# Editing a minibinder against a Nostocales response regulator receiver protein

The target is a response regulator receiver protein from Nostocales.

Target sequence: MNGQPLILVVEENIHNLELLNFHLKTLHYSCICAKQGIKALIVAQTHQPDLIILDMMISDISGGQVIDYLKREKKTAKIPVIAAIPWYLEQNSERLFLTGINGYLTKPYNLKKLELLLSCHLTQLNSSSLL

Starting binder sequence: MTEKEKEILAALKIHDKLNAAQEKAWYDFLRKAKADGGNAKKHLKQFLKKYNEAHEEVEKVEAWLEKNMN

The predicted pose of the binder on its target:
């Protein structure tokens, strides 16, 4: 790997998926996209992304089920998960942390907040470095 | 319908319009970047500025709605 973090984006809405994929590339991240939770589990296992952005409103299985499956597998349990939720559910976000997510974003996406969250969770190697 | 309910509905319509404007800005960027292949960076910076400025307004409307709907 040439050192670019790999992000798995799980999003069913094609406009949101295209926006996220493009924006992540302008920030110099590598990106894999999945429209469904089952595909996301397969990609997480096979590609070992450094972070997952998970739309909790996916329709094939619940976002909670995706998180549960990810945490049950040793190979994927440590991958940070940023949950994406509708803005009107933010007041209930405390319950999301019970699932084991590492952060959340509301939709419509705040691209600056996205960048900050990615930086926060993907610079752990730098913050734990021999500095 | 109460006056507060009218205000809430108006704010929801504004929120929808802002979100639609952000989507339109994205597709306008794609069209301009394709038409002006040598200046894609200029169009990207302009898109990000427009998207982010519109999003600041989105967040103001959302904050108002959260305060007034609950």
């Amino acid at each position: 790997m040439n050192g670019q973090p790999l992000i798995l984006v799980v999003e069913e809405n094609i406009h949101n998926l295209e926006l996220l994929n493009f924006h992540l590339k302008t920030l110099h991240y590598s990106c894999i996209c999945a429209k469904q939770g089952i595909k996301a589990l397969i990609v997480a296992q096979t590609h070992q992304p450094d972070l997952i952005i998970l739309d909790m409103m996916i329709s094939d299985i619940s976002g909670g089920q995706v998180i549960d499956y990810l945490k049950r597998e040793k190979k994927t349990a440590k991958i940070p998960v940023i949950a994406a939720i509708p803005w009107y559910l933010e007041q209930n976000s405390e319950r999301l942390f019970l699932t084991g997510i590492n952060g959340y974003l509301t939709k419509p996406y705040n691209l600056k907040k996205l960048e900050l969250l990615l930086s926060c969770h993907l610079t752990q190697l730098n913050s734990s470095s021999l500095l | 319908m109460t006056e507060k309910e009218k205000e809430i509905l108006a704010a929801l319509k504004i929120h929808d319009k802002l979100n639609a404007a952000q989507e339109k800005a994205w597709y306008d960027f794609l069209r301009k970047a394709k038409a002006d292949g040598g200046n894609a960076k200029k169009h990207l910076k302009q898109f990000l500025k427009k998207y982010n400025e519109a999003h600041e307004e989105v967040e103001k409307v959302e904050a108002w709605l959260e305060k007034n709907m609950n």

Every effect described here, like every structure, comes from computation rather than measurement.

## Design 1: p.His15Gln

For p.His15Gln, the predicted outcome is a loss of affinity relative to the start. An amide replaces an imidazole ring in the binder's first helix. Neither version can be placed reliably on the target, so contacts cannot explain the loss. The start remains the incumbent, the best design so far.

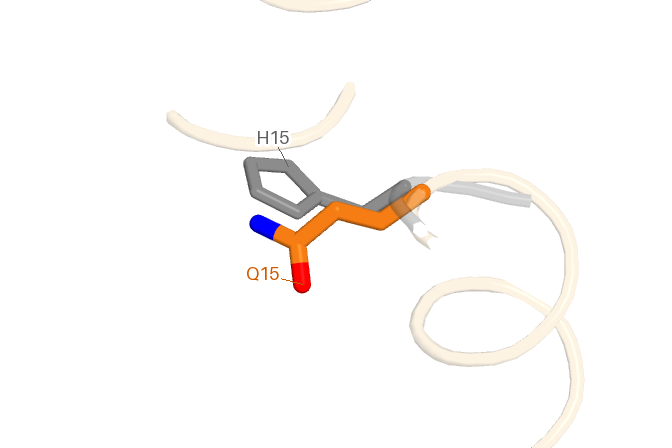
The p.His15Gln site, with the old binder laid onto the new pose, the old side chain gray and the new orange; target residues, blue elsewhere, are too distant to draw. Here and below, any dashes link polar atoms that lie close in one sampled model; the text goes by what most predictions agree on, which may be fewer bonds.

## Design 2: p.Asn19Arg

Following p.Asn19Arg, predicted affinity falls below the incumbent's. A short, neutral side chain in the first helix becomes long and positive, but with both poses uncertain I cannot point to a cause. The edit is dropped.

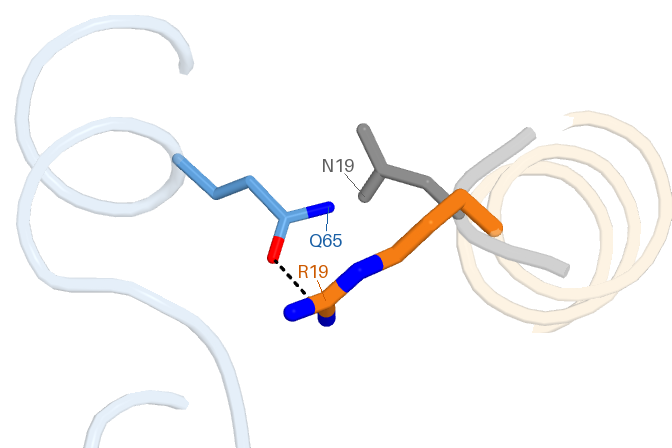
The p.Asn19Arg site and target Gln65, with the old binder laid onto the new pose.

## Design 3: p.Glu56Trp

The prediction places p.Glu56Trp below the incumbent, so it is left behind. Trading an acid for a large aromatic ring in the second helix adds hydrophobic surface, yet the binder's position stays unresolved.

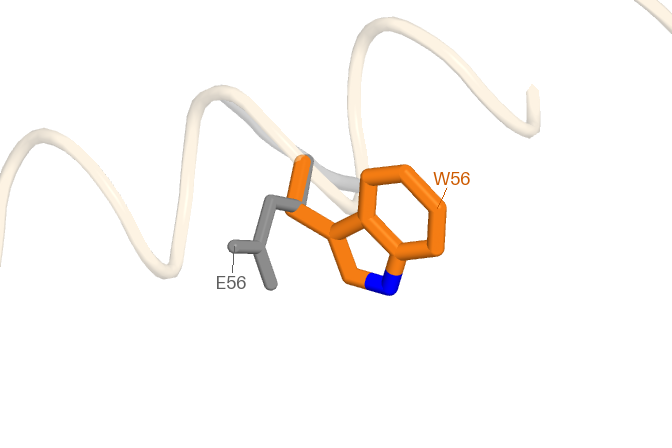
The p.Glu56Trp site, with the old binder laid onto the new pose and no target residue in range.

## Design 4: p.Asn70His

Modelling p.Asn70His suggests essentially unchanged binding. This is the binder's last residue, in a loop, and neither side chain yields a trustworthy pose. The incumbent stands.

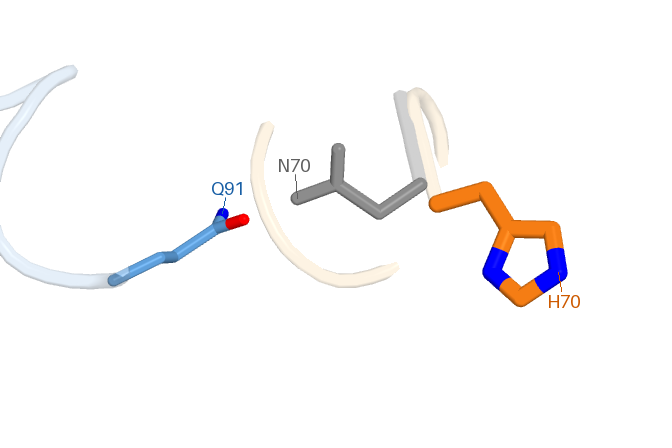
The p.Asn70His edit with target Gln91.

## Design 5: p.Glu62Gln

The expected consequence of p.Glu62Gln is binding much as before, and the edit is not kept. It removes a charge from the second helix while preserving side-chain length, though two poorly defined complexes say little about that charge.

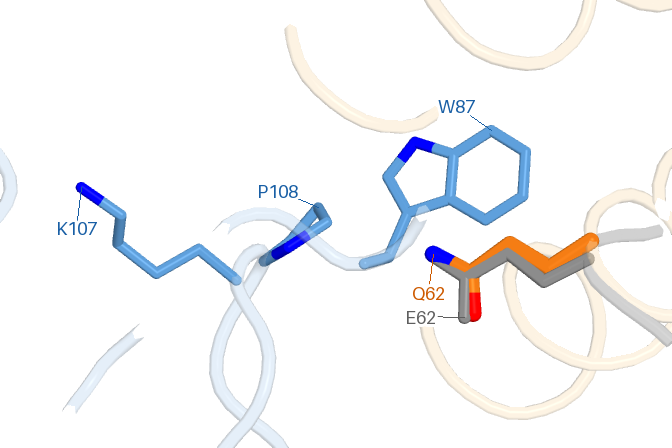
The p.Glu62Gln edit with target Trp87, Lys107 and Pro108.

## Design 6: p.Glu66His

Once p.Glu66His is made, the predicted interaction is greatly strengthened. The binder now has a well-defined pose, with its His66, late in the second helix, resting against target Trp87 and Gln91. An imidazole plausibly suits this aromatic and polar pair better than a carboxylate, offering a flat face with polar edges. This design becomes the incumbent.

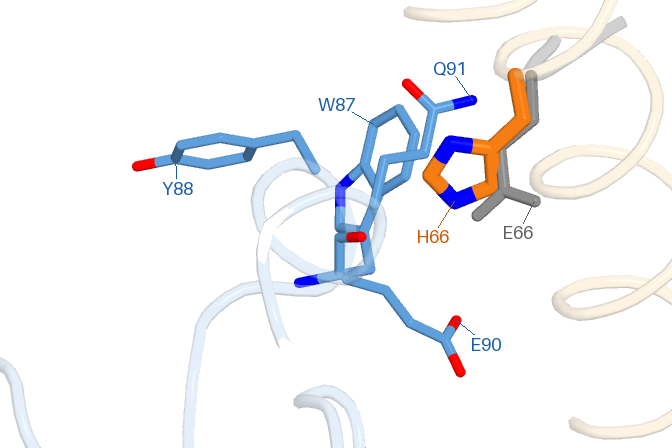
The p.Glu66His edit with target Trp87, Tyr88, Glu90 and Gln91.

## Design 7: p.Ile14Leu

For p.Ile14Leu, the prediction is no appreciable change in affinity. Neither isomer at this first-helix position touches the target consistently, which fits the neutral result. The binder keeps Ile14.

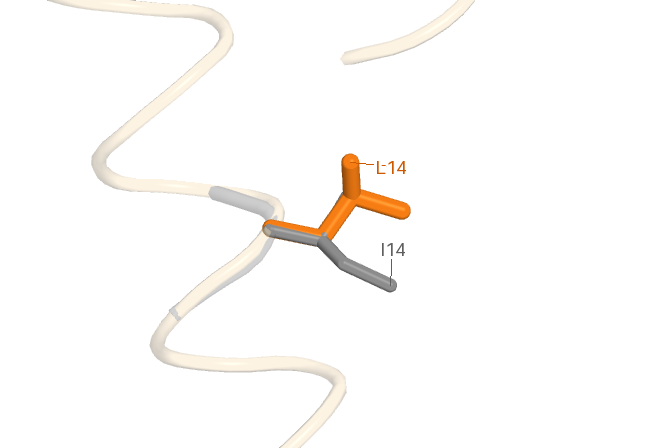
The p.Ile14Leu site, with no target residue near enough to draw.

## Design 8: p.His15Trp

Computed affinity drops sharply after p.His15Trp. In the incumbent, binder His15 lies against target Trp87 and Pro108; with tryptophan, the pose becomes uncertain. Since glutamine also fares poorly, I suspect this site prefers a compact ring. Histidine stays.

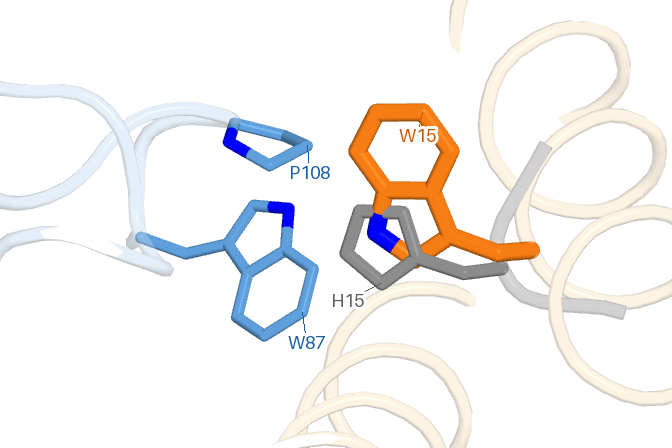
The p.His15Trp edit with target Trp87 and Pro108.

## Design 9: p.Glu62Asp

Modelling puts p.Glu62Asp far below the incumbent, and it is discarded. Binder Glu62 leans on target Trp87, whereas the aspartate version has no dependable placement. The charge is the same, so the missing methylene, and the reach it provides, probably matters.

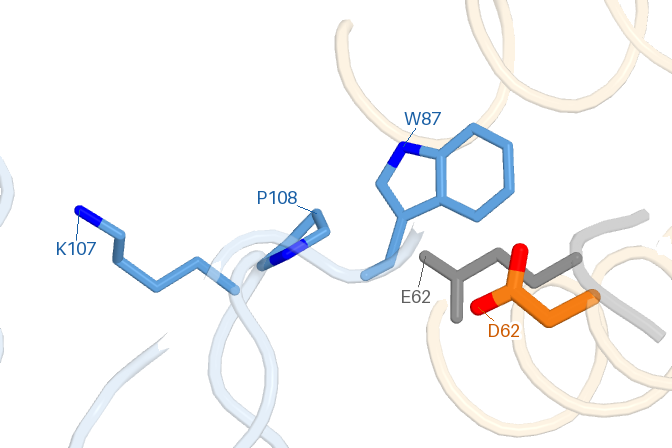
The p.Glu62Asp edit with target Trp87, Lys107 and Pro108.

## Design 10: p.Glu62Leu

The calculation for p.Glu62Leu suggests much poorer binding. Leucine might seem a natural partner for target Trp87, yet the defined pose disappears. Perhaps the site needs glutamate's unbranched stem and polar tip, features glutamine shares. Glutamate is retained.

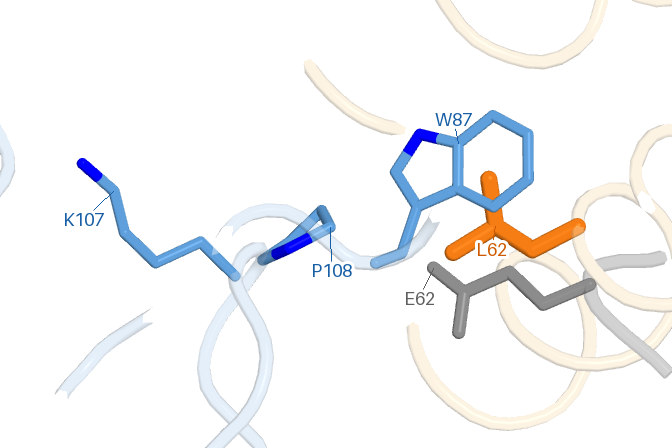
The p.Glu62Leu edit with target Trp87, Lys107 and Pro108.

## Design 11: p.Asn52Leu

The predicted consequence of p.Asn52Leu is severely weakened binding. Binder Asn52, in the second helix, sits against target Lys112, and leucine leaves the complex unsettled. The two side chains are similar in size, so polarity beside the lysine may be what counts. The incumbent holds.

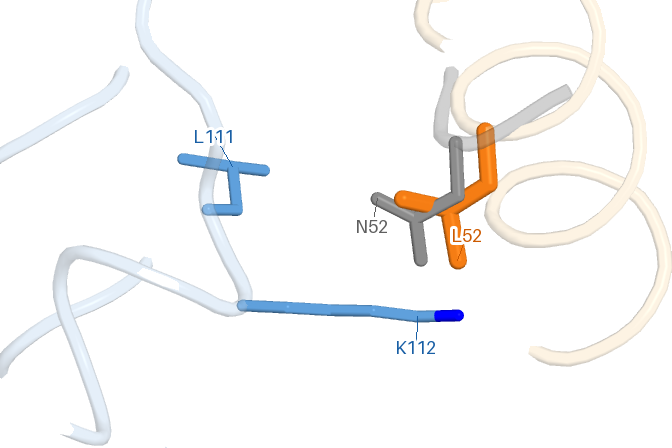
The p.Asn52Leu variant laid onto the earlier pose, with target Leu111 and Lys112.

## Design 12: p.Glu62Arg

With p.Glu62Arg in place, the modelled interaction is badly undermined, so glutamate stays. Its contact with target Trp87 again gives way to an unreliable pose. Arginine may be too long, or unwelcome near target Lys107. Together, the variants here point to a polar side chain of glutamate's length.

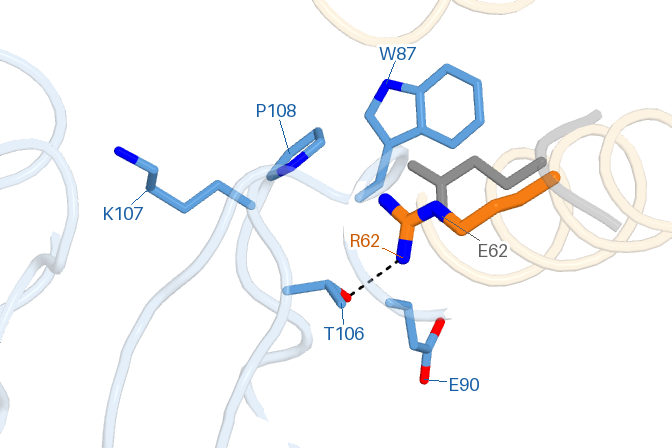
The p.Glu62Arg edit with target Trp87, Glu90, Thr106, Lys107 and Pro108.

## Design 13: p.Trp26Phe

For p.Trp26Phe, the predicted outcome is a large gain of affinity. Binder Trp26, in the first helix, touches target His15, Glu18, Leu19 and Phe22. Phenylalanine keeps all but target His15, which binder Tyr27 now meets. Elsewhere, binder Leu12 loses touch with target Trp87.

My reading is that the smaller ring fits this helical surface better and lets its neighbour approach. The edit joins p.Glu66His in the incumbent.

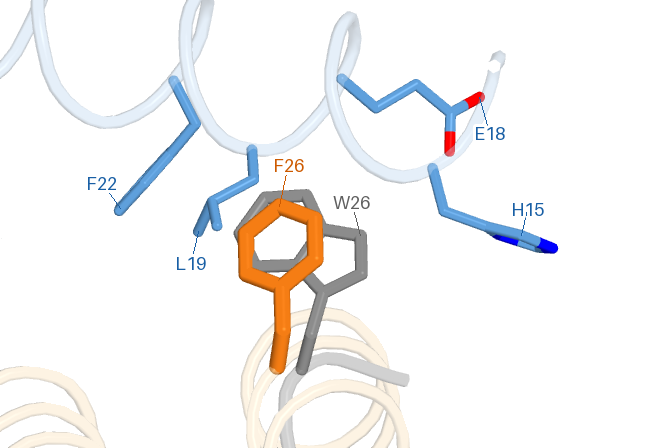
The p.Trp26Phe edit with target His15, Glu18, Leu19 and Phe22.

## Design 14: p.His15Gln

Against the new incumbent, expected affinity decreases steeply with p.His15Gln. Binder His15 nestles against target Trp87 and Pro108, while the glutamine version cannot be positioned with confidence. A flexible amide apparently cannot replace the ring's packing, and histidine is kept.

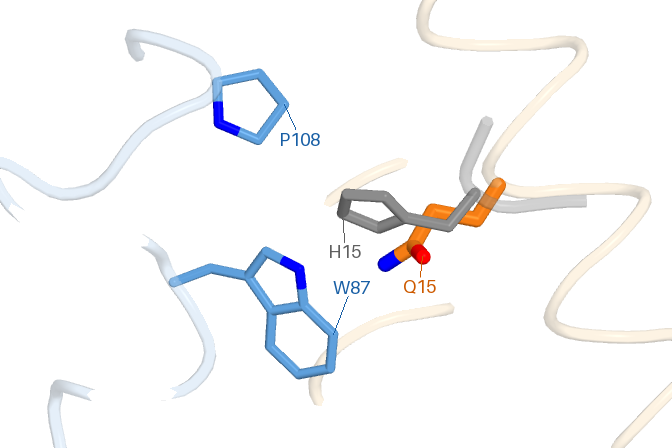
The p.His15Gln edit with target Trp87 and Pro108.

## Design 15: p.Glu23Met

The prediction ranks p.Glu23Met above the incumbent. In the first helix, binder Glu23 contacts only target His15; methionine also reaches target Leu19, and binder Leu30 picks up target Phe22. A flexible, nonpolar side chain likely suits this largely hydrophobic patch better than an acid. The edit is carried forward.

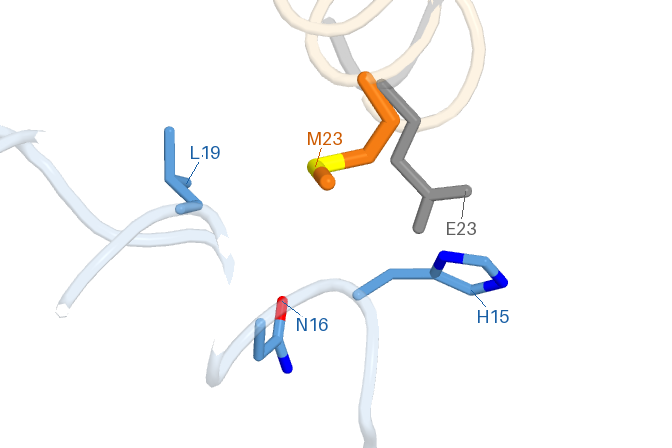
The p.Glu23Met edit with target His15, Asn16 and Leu19.

## Design 16: p.Leu44Thr

Modelling p.Leu44Thr suggests poorer binding. From the second helix, binder Leu44 spans target Phe22 and Thr26, but the shorter, more polar threonine reaches only Phe22. Binder Phe47 gains contact with that same ring, seemingly without making up the difference. Leucine stays.

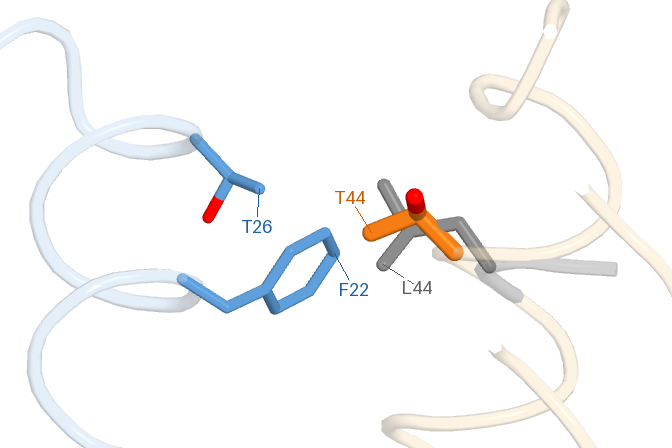
The p.Leu44Thr edit with target Phe22 and Thr26.

## Design 17: p.Asn70His

The computed consequence of p.Asn70His is roughly preserved binding. Even in a well-placed binder, neither terminal residue makes a lasting contact with the target, and the incumbent is unchanged.

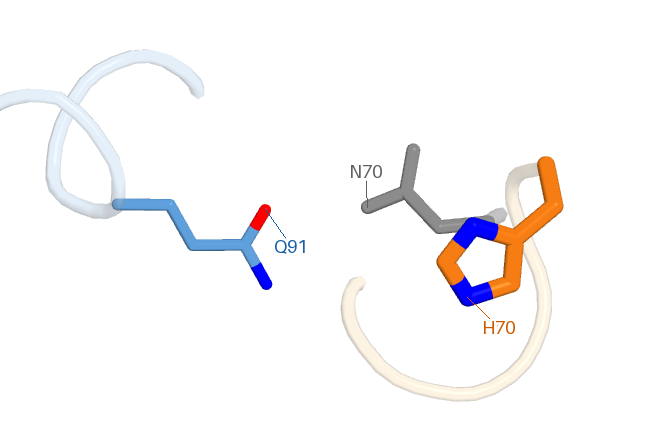
The p.Asn70His edit with target Gln91.

## The design with p.Glu23Met, p.Trp26Phe and p.Glu66His

The best design overall carries these three edits. It has a confidently modelled interface and is predicted to bind far better than the start.

Final binder sequence: MTEKEKEILAALKIHDKLNAAQMKAFYDFLRKAKADGGNAKKHLKQFLKKYNEAHEEVEKVEAWLHKNMN

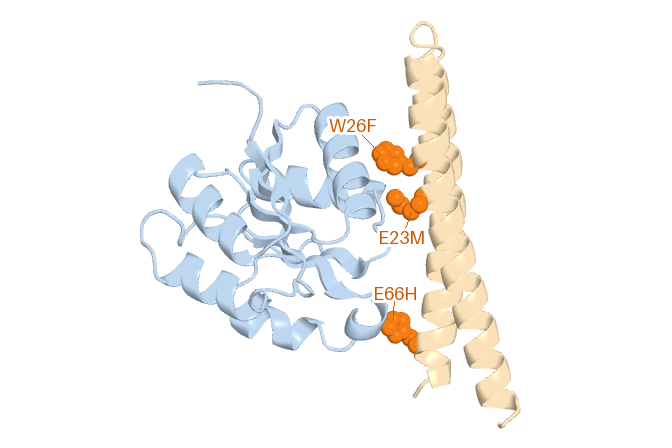
The whole final complex, with the target pale blue, the binder pale orange and side chains that differ from the start as orange spheres.

## What this target wants from a binder

Along the target's helical surface from His15 to Thr26, the predictions favor nonpolar side chains of well-matched size. On the binder, that means methionine over glutamate at 23, phenylalanine over tryptophan at 26 and leucine over threonine at 44. Binder Phe29 and Leu30 help cover target Phe22, while binder Tyr27 hydrogen-bonds to target His15 and Glu18.

Around target Trp87, they favor compact rings and polar side chains that can also pack. Binder His66 hydrogen-bonds to the backbone of target Trp87 and lies against that residue, Tyr88 and Gln91. Binder His15 and Glu62 also meet the tryptophan, as do binder Leu65 and, in the final model, Leu12 once more.

Along target Pro108 to Lys112, they favor keeping the binder's small amides, Asn19 against the proline and Asn52 against the lysine. Binder Tyr51 and His55 hydrogen-bond to the backbone of target Tyr109, binder Glu59 bonds to target Asn110, and binder Val58 touches target Pro108, although no edit tests these positions.

The predictions argue most strongly against glutamine or tryptophan at binder position 15, leucine at 52, and aspartate, leucine or arginine at 62. The swaps tried at binder positions 14 and 70, which lack steady contacts, make little predicted difference.